The target is the toxin CcdB.

Target sequence: MARFEVYANPGKSKANAPYLVDVQSDFLDGLTIRVVVPLIRADSFPPGKLPADFTPSFEIAGVTCLMHPAFIASAPLNELGPSIGSLREHRDKITASLDRLLGGY

Starting minibinder: MSYELVARILDELVDNVHNEEAQREIYLRYGFSPNFAAGMVKGAKSIVVLMAKYKAMPPDDKDAQEKREYLLDSLELKIEMQGKVDAEEAANQ

Here is the predicted structure of the unmutated complex.
Amino acid sequence: MARFEVYANPGKSKANAPYLVDVQSDFLDGLTIRVVVPLIRADSFPPGKLPADFTPSFEIAGVTCLMHPAFIASAPLNELGPSIGSLREHRDKITASLDRLLGGY
Amino acid sequence: MSYELVARILDELVDNVHNEEAQREIYLRYGFSPNFAAGMVKGAKSIVVLMAKYKAMPPDDKDAQEKREYLLDSLELKIEMQGKVDAEEAANQ
């Protein structure tokens, strides 16, 4: 498990949010939970409803997804599906979204 | 659901930001089912906590105003997604 890893979402919301991105600091790697943000199918949004600078988009397994930082949550390790890849090369975009909403600046 | 109704719900949730039982009762009072309410208390927790923070900011802070609008839009979306989850489960029963 590593920061920016992408997991399949096995939960009830998987039809709308098929993936979760790991945003947990490496400082917290000893915990039995991960801090994740849902990656929500773009076709689950009304067009133009949310500001793009809060809600970056990514292509995941052929699906256009939006990272919705206001849905940030903790998940127990056993509620994460298999890792399907990483968004580490997009870390600046992800951290900018999180800082924009959570950082207060 | 109207945007004004969503805003009223969020204001009540924020007034009870650290009381999950009160938040569940708020959803029930607005007519949502117990399963819907349980999903929302967990699923909207970050929205409510962040809105409490940004509502405490000065009213003329433009950055805070933008974040409050984003969080209200986020709650509206979360309600819609929770409604779809519950409708899908009911159809499959």
């Amino acid at each position: 498990m590593a920061r920016f890893e992408v997991y399949a979402n096995p939960g009830k919301s998987k039809a709308n949010a098929p993936y979760l991105v790991d945003v947990q600091s490496d400082f917290l790697d000893g915990l039995t939970i991960r801090v994740v943000v849902p990656l929500i199918r773009a076709d689950s949004f009304p067009p133009g409803k949310l500001p793009a600078d809060f809600t970056p988009s990514f292509e995941i397994a052929g699906v256009t997804c939006l990272m919705h930082p206001a849905f940030i949550a903790s998940a127990p390790l056993n509620e994460l599906g298999p890792s399907i890849g990483s968004l580490r090369e997009h870390r600046d975009k992800i951290t900018a979204s999180l800082d924009r909403l959570l950082g207060g600046y | 659901m109207s945007y004004e109704l969503v805003a009223r719900i969020l204001d009540e949730l924020v007034d009870n930001v650290h009381n999950e039982e009160a938040q569940r009762e708020i959803y029930l009072r607005y007519g949502f089912s117990p399963n819907f309410a349980a999903g929302m208390v967990k699923g909207a927790k970050s929205i409510v906590v962040l809105m409490a923070k940004y509502k405490a900011m000065p009213p003329d802070d433009k950055d805070a105003q933008e974040k409050r609008e984003y969080l209200l839009d986020s709650l509206e979306l979360k309600i819609e997604m929770q409604g779809k989850v519950d409708a899908e489960e009911a159809a499959n029963q």

Every structure and binding outcome here is a computed prediction, with no measurement behind it.

## Mutant 1

K67D/D73W alters the binder's fourth helix. K67 lies against target F54 and R100, hydrogen-bonding to the latter's backbone, while D73 meets target K49. Checked in silico, the pair looks like a major downgrade, and the starting design remains the incumbent. No reliable pose emerges; plausibly, aspartate cannot replace lysine's reach or donate its hydrogen bond.

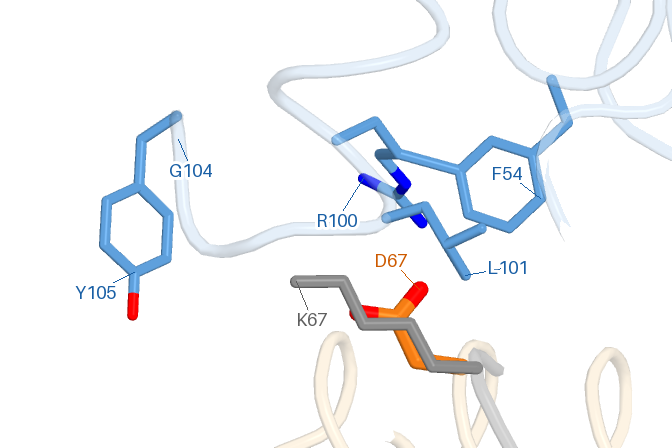
K67D near target F54, R100 and L101, with the old side chain gray, the new one orange and target residues blue. Here and below, any dashes link polar atoms that lie close in one sampled model; the description keeps to bonds found in a majority of the models.

## Mutant 2

The edits are Y54W/Y70W/D73Y/S74K. Binder Y54 bonds to the backbone of target L101, and Y70 sits among target L50, F54 and L101, bonding to H68. Binder D73 meets target K49, and S74 grazes target F71. Where these edits are made, predicted affinity plunges. The binder cannot be placed with confidence, perhaps because the larger side chains crowd the interface.

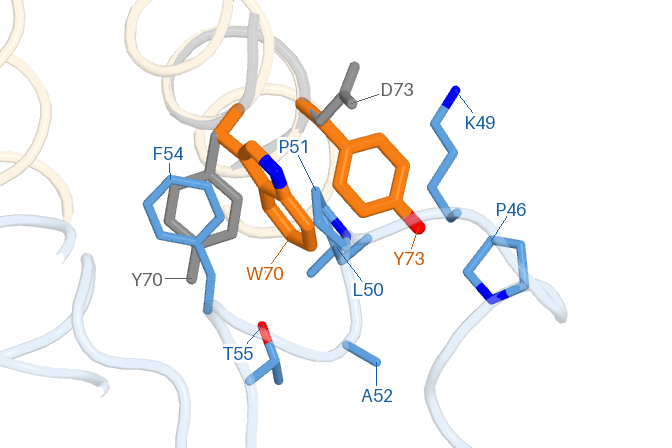
Y70W/D73Y laid onto the earlier pose, near target K49, L50 and F54.

## Mutant 3

L50F/K53R/Y70Q/V85W changes Y70 again, along with binder L50 (against target L101 and L102), K53 (grazing target L102) and V85 (against target K12). Status of this mutant: predicted affinity roughly retained, and the incumbent stays. The pose shifts. Q70 keeps only target L101 and F50 only target L102, but W85 reaches target I40 and bonds to N16, so gains may offset losses.

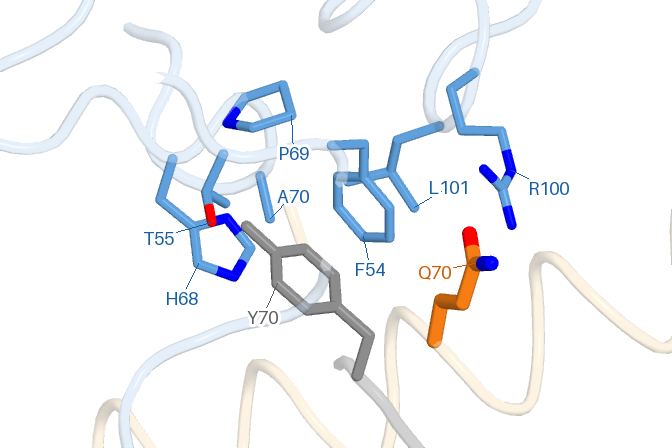
Y70Q among target F54, H68 and L101.

## Mutant 4

In D63K/K78F, binder D63 starts out salt-bridged to target R100, and K78 rests on target F71. For this pair, the model expects binding to fall. F78 keeps its partner, whereas K63 trades the bridge for contact with target Y105. Charge reversal beside an arginine is the likelier cause.

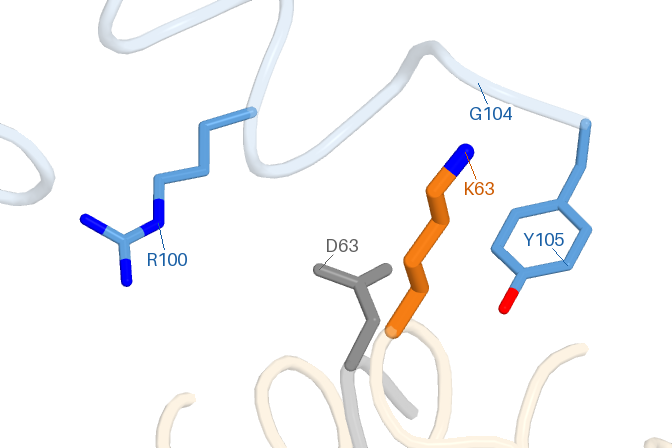
D63K near target R100 and Y105.

## Mutant 5

K42V/D63F/L77F/E89R replaces binder D63 and E89, which pair with target R100 and K12. Binder L77 touches target F45 and F71, and K42 skims target E79. Checked in silico, the set looks like a downgrade. F63 finds target Y105 and F77 adds target H68, but both salt bridges vanish and R89 faces a like charge. The electrostatic cost probably outweighs the added packing.

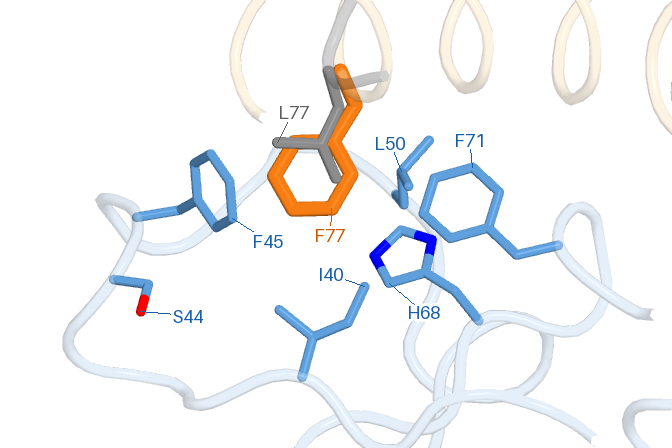
L77F beside target F45, H68 and F71.

## Mutant 6

S46V/L71H edits a serine bonded to the backbone of target I72 and a leucine brushing target A70 and L101. Where these edits are made, modelled affinity drops. V46 touches target I72 but has no hydroxyl to bond with, and binder Y70 loses target P69 and L101. Either loss could matter.

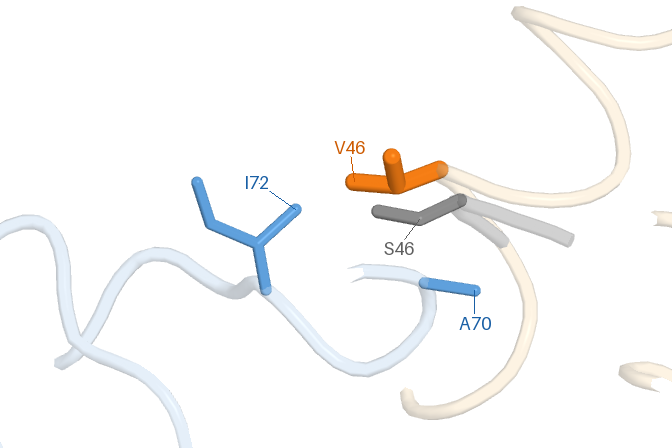
S46V beside target A70 and I72.

## Mutant 7

P34E/K45R changes two residues of the binder's third helix, neither in lasting contact with the target. Status of this pair: predicted affinity greatly improved, making it the incumbent. Neither new residue engages the target either. Binder K67 gains target L101 while Y70 loses its bond to target H68, which hardly explains the result. Replacing proline may steady the helix.

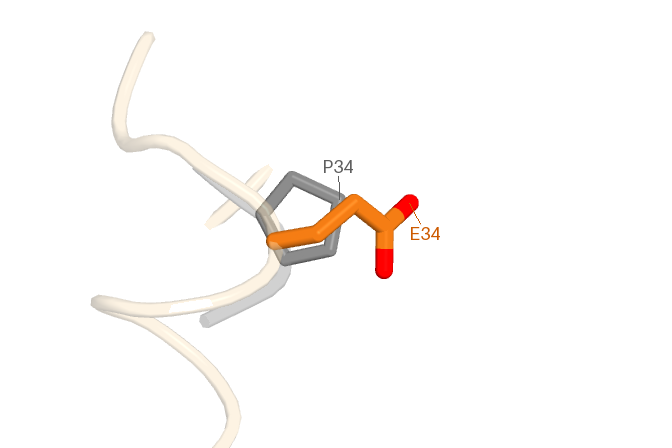
P34E, with no target residue near enough to draw.

## Mutant 8

In Y3L/D73F, binder Y3 is off the interface, while D73 lies against target K49 and L50. For these edits, the model expects binding to rise, and both are carried forward. L3 makes no contact, F73 rests on target L50, and binder K67 moves its backbone bond from target R100 to G103. A nonpolar ring plausibly suits that leucine better than a carboxylate does.

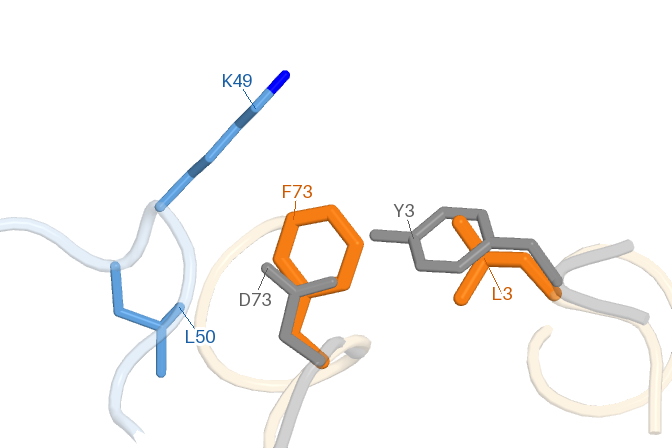
D73F and Y3L, with target K49 and L50.

## Mutant 9

E66S/F73A/L77A/V85I runs along the fourth helix. Binder E66 pairs with target R100, F73 covers target L50, L77 meets target F45, H68 and F71, and V85 meets target K12 and S13. Checked in silico, this looks like a downgrade. I85 keeps its neighbors and S66 hydrogen-bonds to target R100, but the alanines scarcely reach the target. Lost nonpolar contact and the missing salt bridge probably both count.

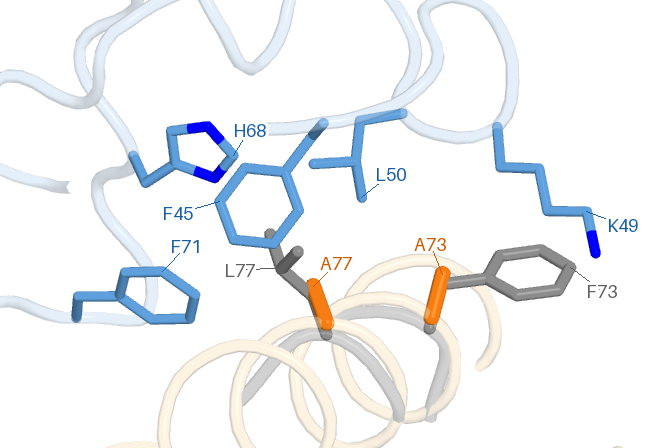
L77A/F73A near target F45, L50 and F71.

## Mutant 10

Of the binder residues edited in L13A/A44S/L75F/K78Q, only K78 has a steady partner, target F71. Where these edits are made, predicted affinity climbs, giving a new incumbent. Q78 keeps that contact, binder S74 joins it, and binder M81 gains packing and a backbone hydrogen bond with target N16. The helices may seat better, though no single edit can be credited.

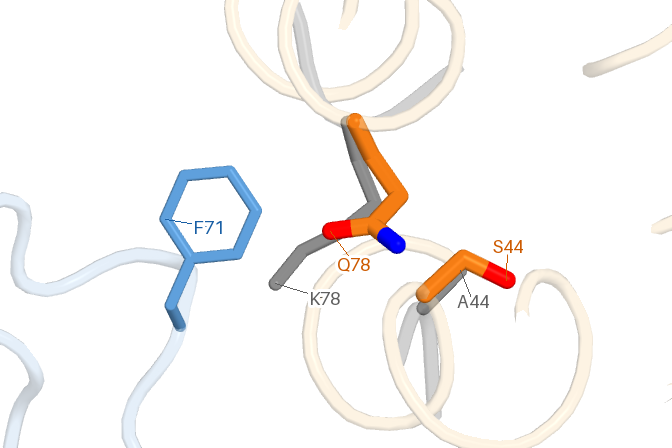
K78Q and A44S, with target F71.

## Mutant 11

Y54F/F73I changes the tyrosine that touches target L101 and bonds to its backbone, plus the ring lying on target G48 and L50. Status of this pair: predicted affinity sharply diminished versus the incumbent. F54 contacts target Y105 instead, and I73 retains only target L50. The missing hydroxyl is a likely cause, although the smaller isoleucine may contribute.

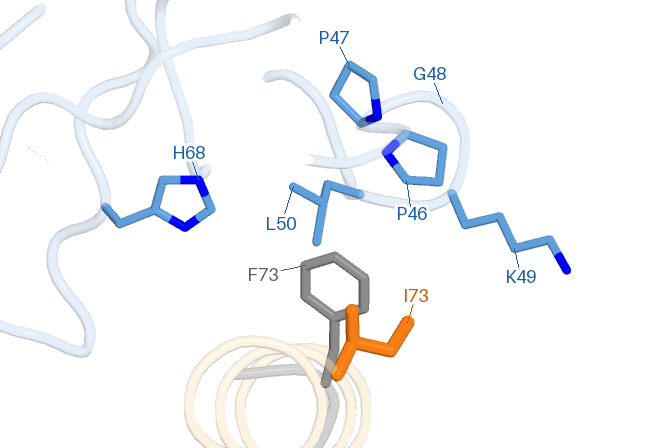
F73I near target G48, K49 and L50.

## Mutant 12

Y54Q/D63G/E66R/Y70F replaces both acids paired with target R100 and the tyrosines bonded to target L101 and H68. For this set, the model expects binding to fall steeply. Q54 and G63 disengage, and F70 packs broadly but forms no hydrogen bond. R66 bridges to target D53 yet sits near R100, and the new pairing apparently cannot repay the polar losses.

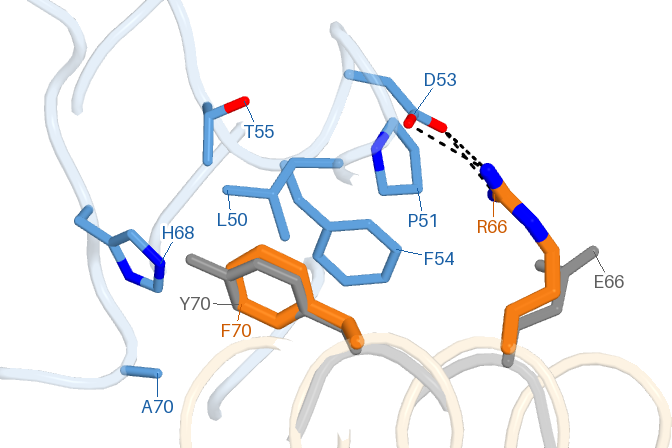
Y70F/E66R near target D53, F54 and H68.

## Mutant 13

Y54M/E80M edits the tyrosine bonded to target L101 and a glutamate just reaching target F45. Checked in silico, the pair looks like a downgrade. M80 settles on that phenylalanine, but M54 turns to target Y105, and binder M81 loses its bond to target N16. Nonpolar contact again seems a poor substitute for the tyrosine's hydrogen bond.

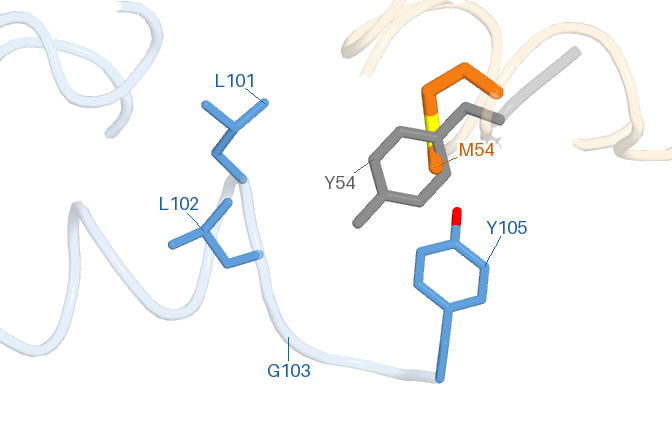
Y54M near target L101, L102 and Y105.

## Mutant 14

In L77F/M81N, both original residues touch target F45 and F71, and M81 also reaches target N16 and I40. Where these edits are made, computed affinity drops sharply. F77 exchanges target H68 for I40, while N81 makes only a hydrogen bond to target N16. A short amide probably leaves the methionine's hydrophobic patch poorly covered.

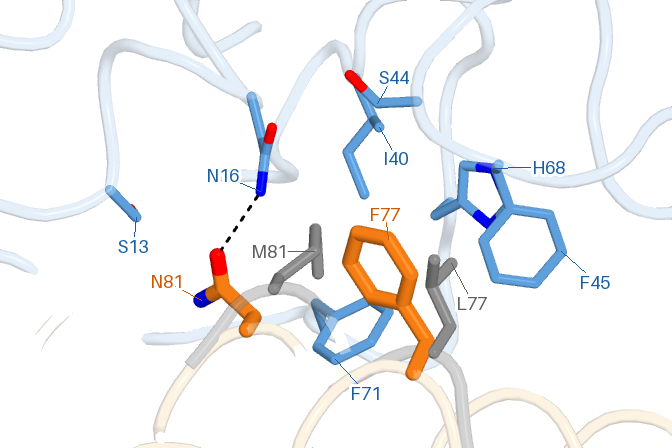
L77F/M81N among target N16, I40, F45 and F71.

## Mutant 15

Y70L/S74I changes binder Y70, nestled among target L50, F54, P69 and L101, and S74, a turn away on target F71. Status of this pair: predicted affinity greatly diminished. With no dependable pose, the reason is uncertain. Leucine may underfill the tyrosine's site while isoleucine crowds the serine's.

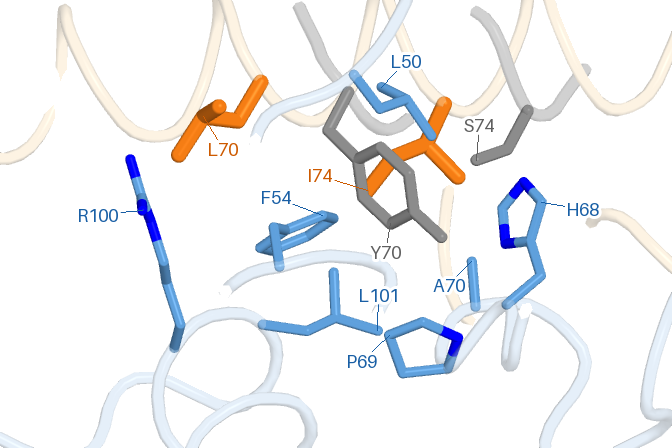
Y70L/S74I near target F54, H68 and A70.

## Mutant 16

L50F/E69D/Y70I/K84I revisits Y70 and the binder leucine on target L101 and L102. Binder E69 skims target L50, and K84 skims target F45. For these edits, the model expects binding to fall. F50 adds target I72 and I84 rests on target F45, but I70 reaches only target L50, P51 and F54, and binder D63 loses its salt bridge. The added packing seemingly cannot replace the ring.

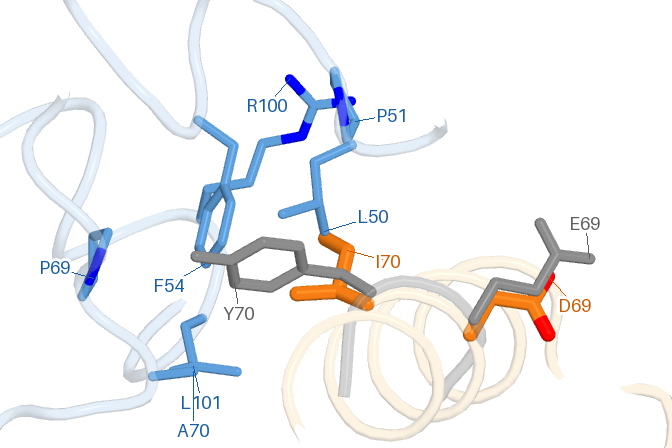
Y70I/E69D near target L50, P51 and F54.

## Mutant 17

K67S/Y70I edits the same tyrosine and the lysine that lies along target F54 and L101, bonding to the backbone of G103. Checked in silico, this looks like a severe downgrade. S67 only brushes target R100, and I70 holds just target P51 and F54. The fall exceeds mutant 16's, suggesting that the lysine matters, that the other edits there compensate, or both.

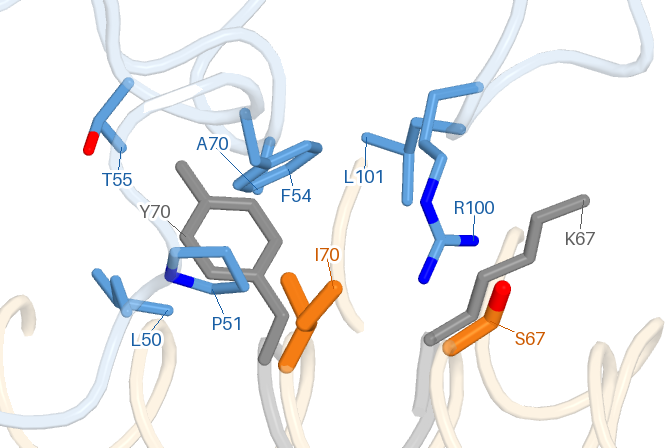
Y70I/K67S near target F54, R100 and L101.

## Mutant 18

G43N/Y70F replaces a glycine grazing target F71 and the tyrosine bonded to target H68. Where these edits are made, predicted affinity declines. F70 keeps most of its packing but loses that bond and target A70; N43 finds no partner, and binder S46 stops packing against target I72. The hydroxyl may help, but mutant 7 improves while losing the same bond, so G43N could share the blame.

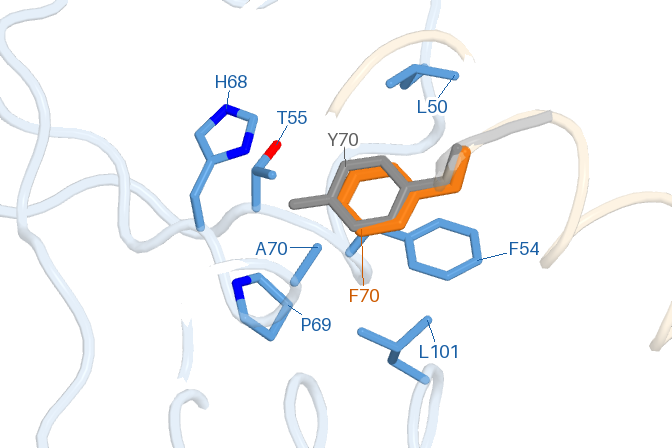
Y70F among target F54, H68, A70 and L101.

## What CcdB wants from a binder

The best design is mutant 10, predicted to bind far better than the start. It carries P34E/K45R, Y3L/D73F and L13A/A44S/L75F/K78Q.

Final sequence: MSLELVARILDEAVDNVHNEEAQREIYLRYGFSENFAAGMVKGSRSIVVLMAKYKAMPPDDKDAQEKREYLLFSFELQIEMQGKVDAEEAANQ

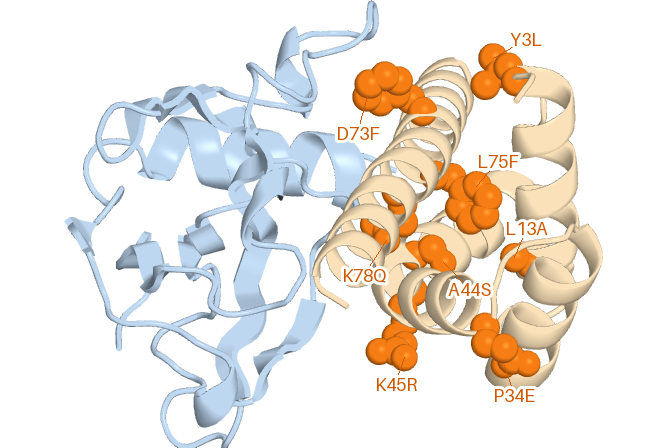
The final complex, with the target pale blue, the binder pale orange and side chains changed from the start as orange spheres.

The predictions favor a hydrophobic face on the binder's third and fourth helices, secured by polar bonds. Tyrosine at binder position 70 spans target L50, F54, H68 and L101. Phenylalanine at 73 covers target L50, while leucine at 77 and methionine at 81 cover target F45 and F71. Binder S46, Y54 and K67 supply hydrogen bonds to the target backbone, and acids at 63, 66 and 89 complement target R100 and K12.

The predictions disfavor mutants that reverse those charges, shorten binder residues 67, 73, 77 or 81, enlarge S74, or replace either interface tyrosine, although one with Q70 breaks even in a shifted pose. Every predicted gain includes edits off the interface, so the supporting scaffold also deserves attention. Because all edits come in groups, each preference for a single position remains an inference.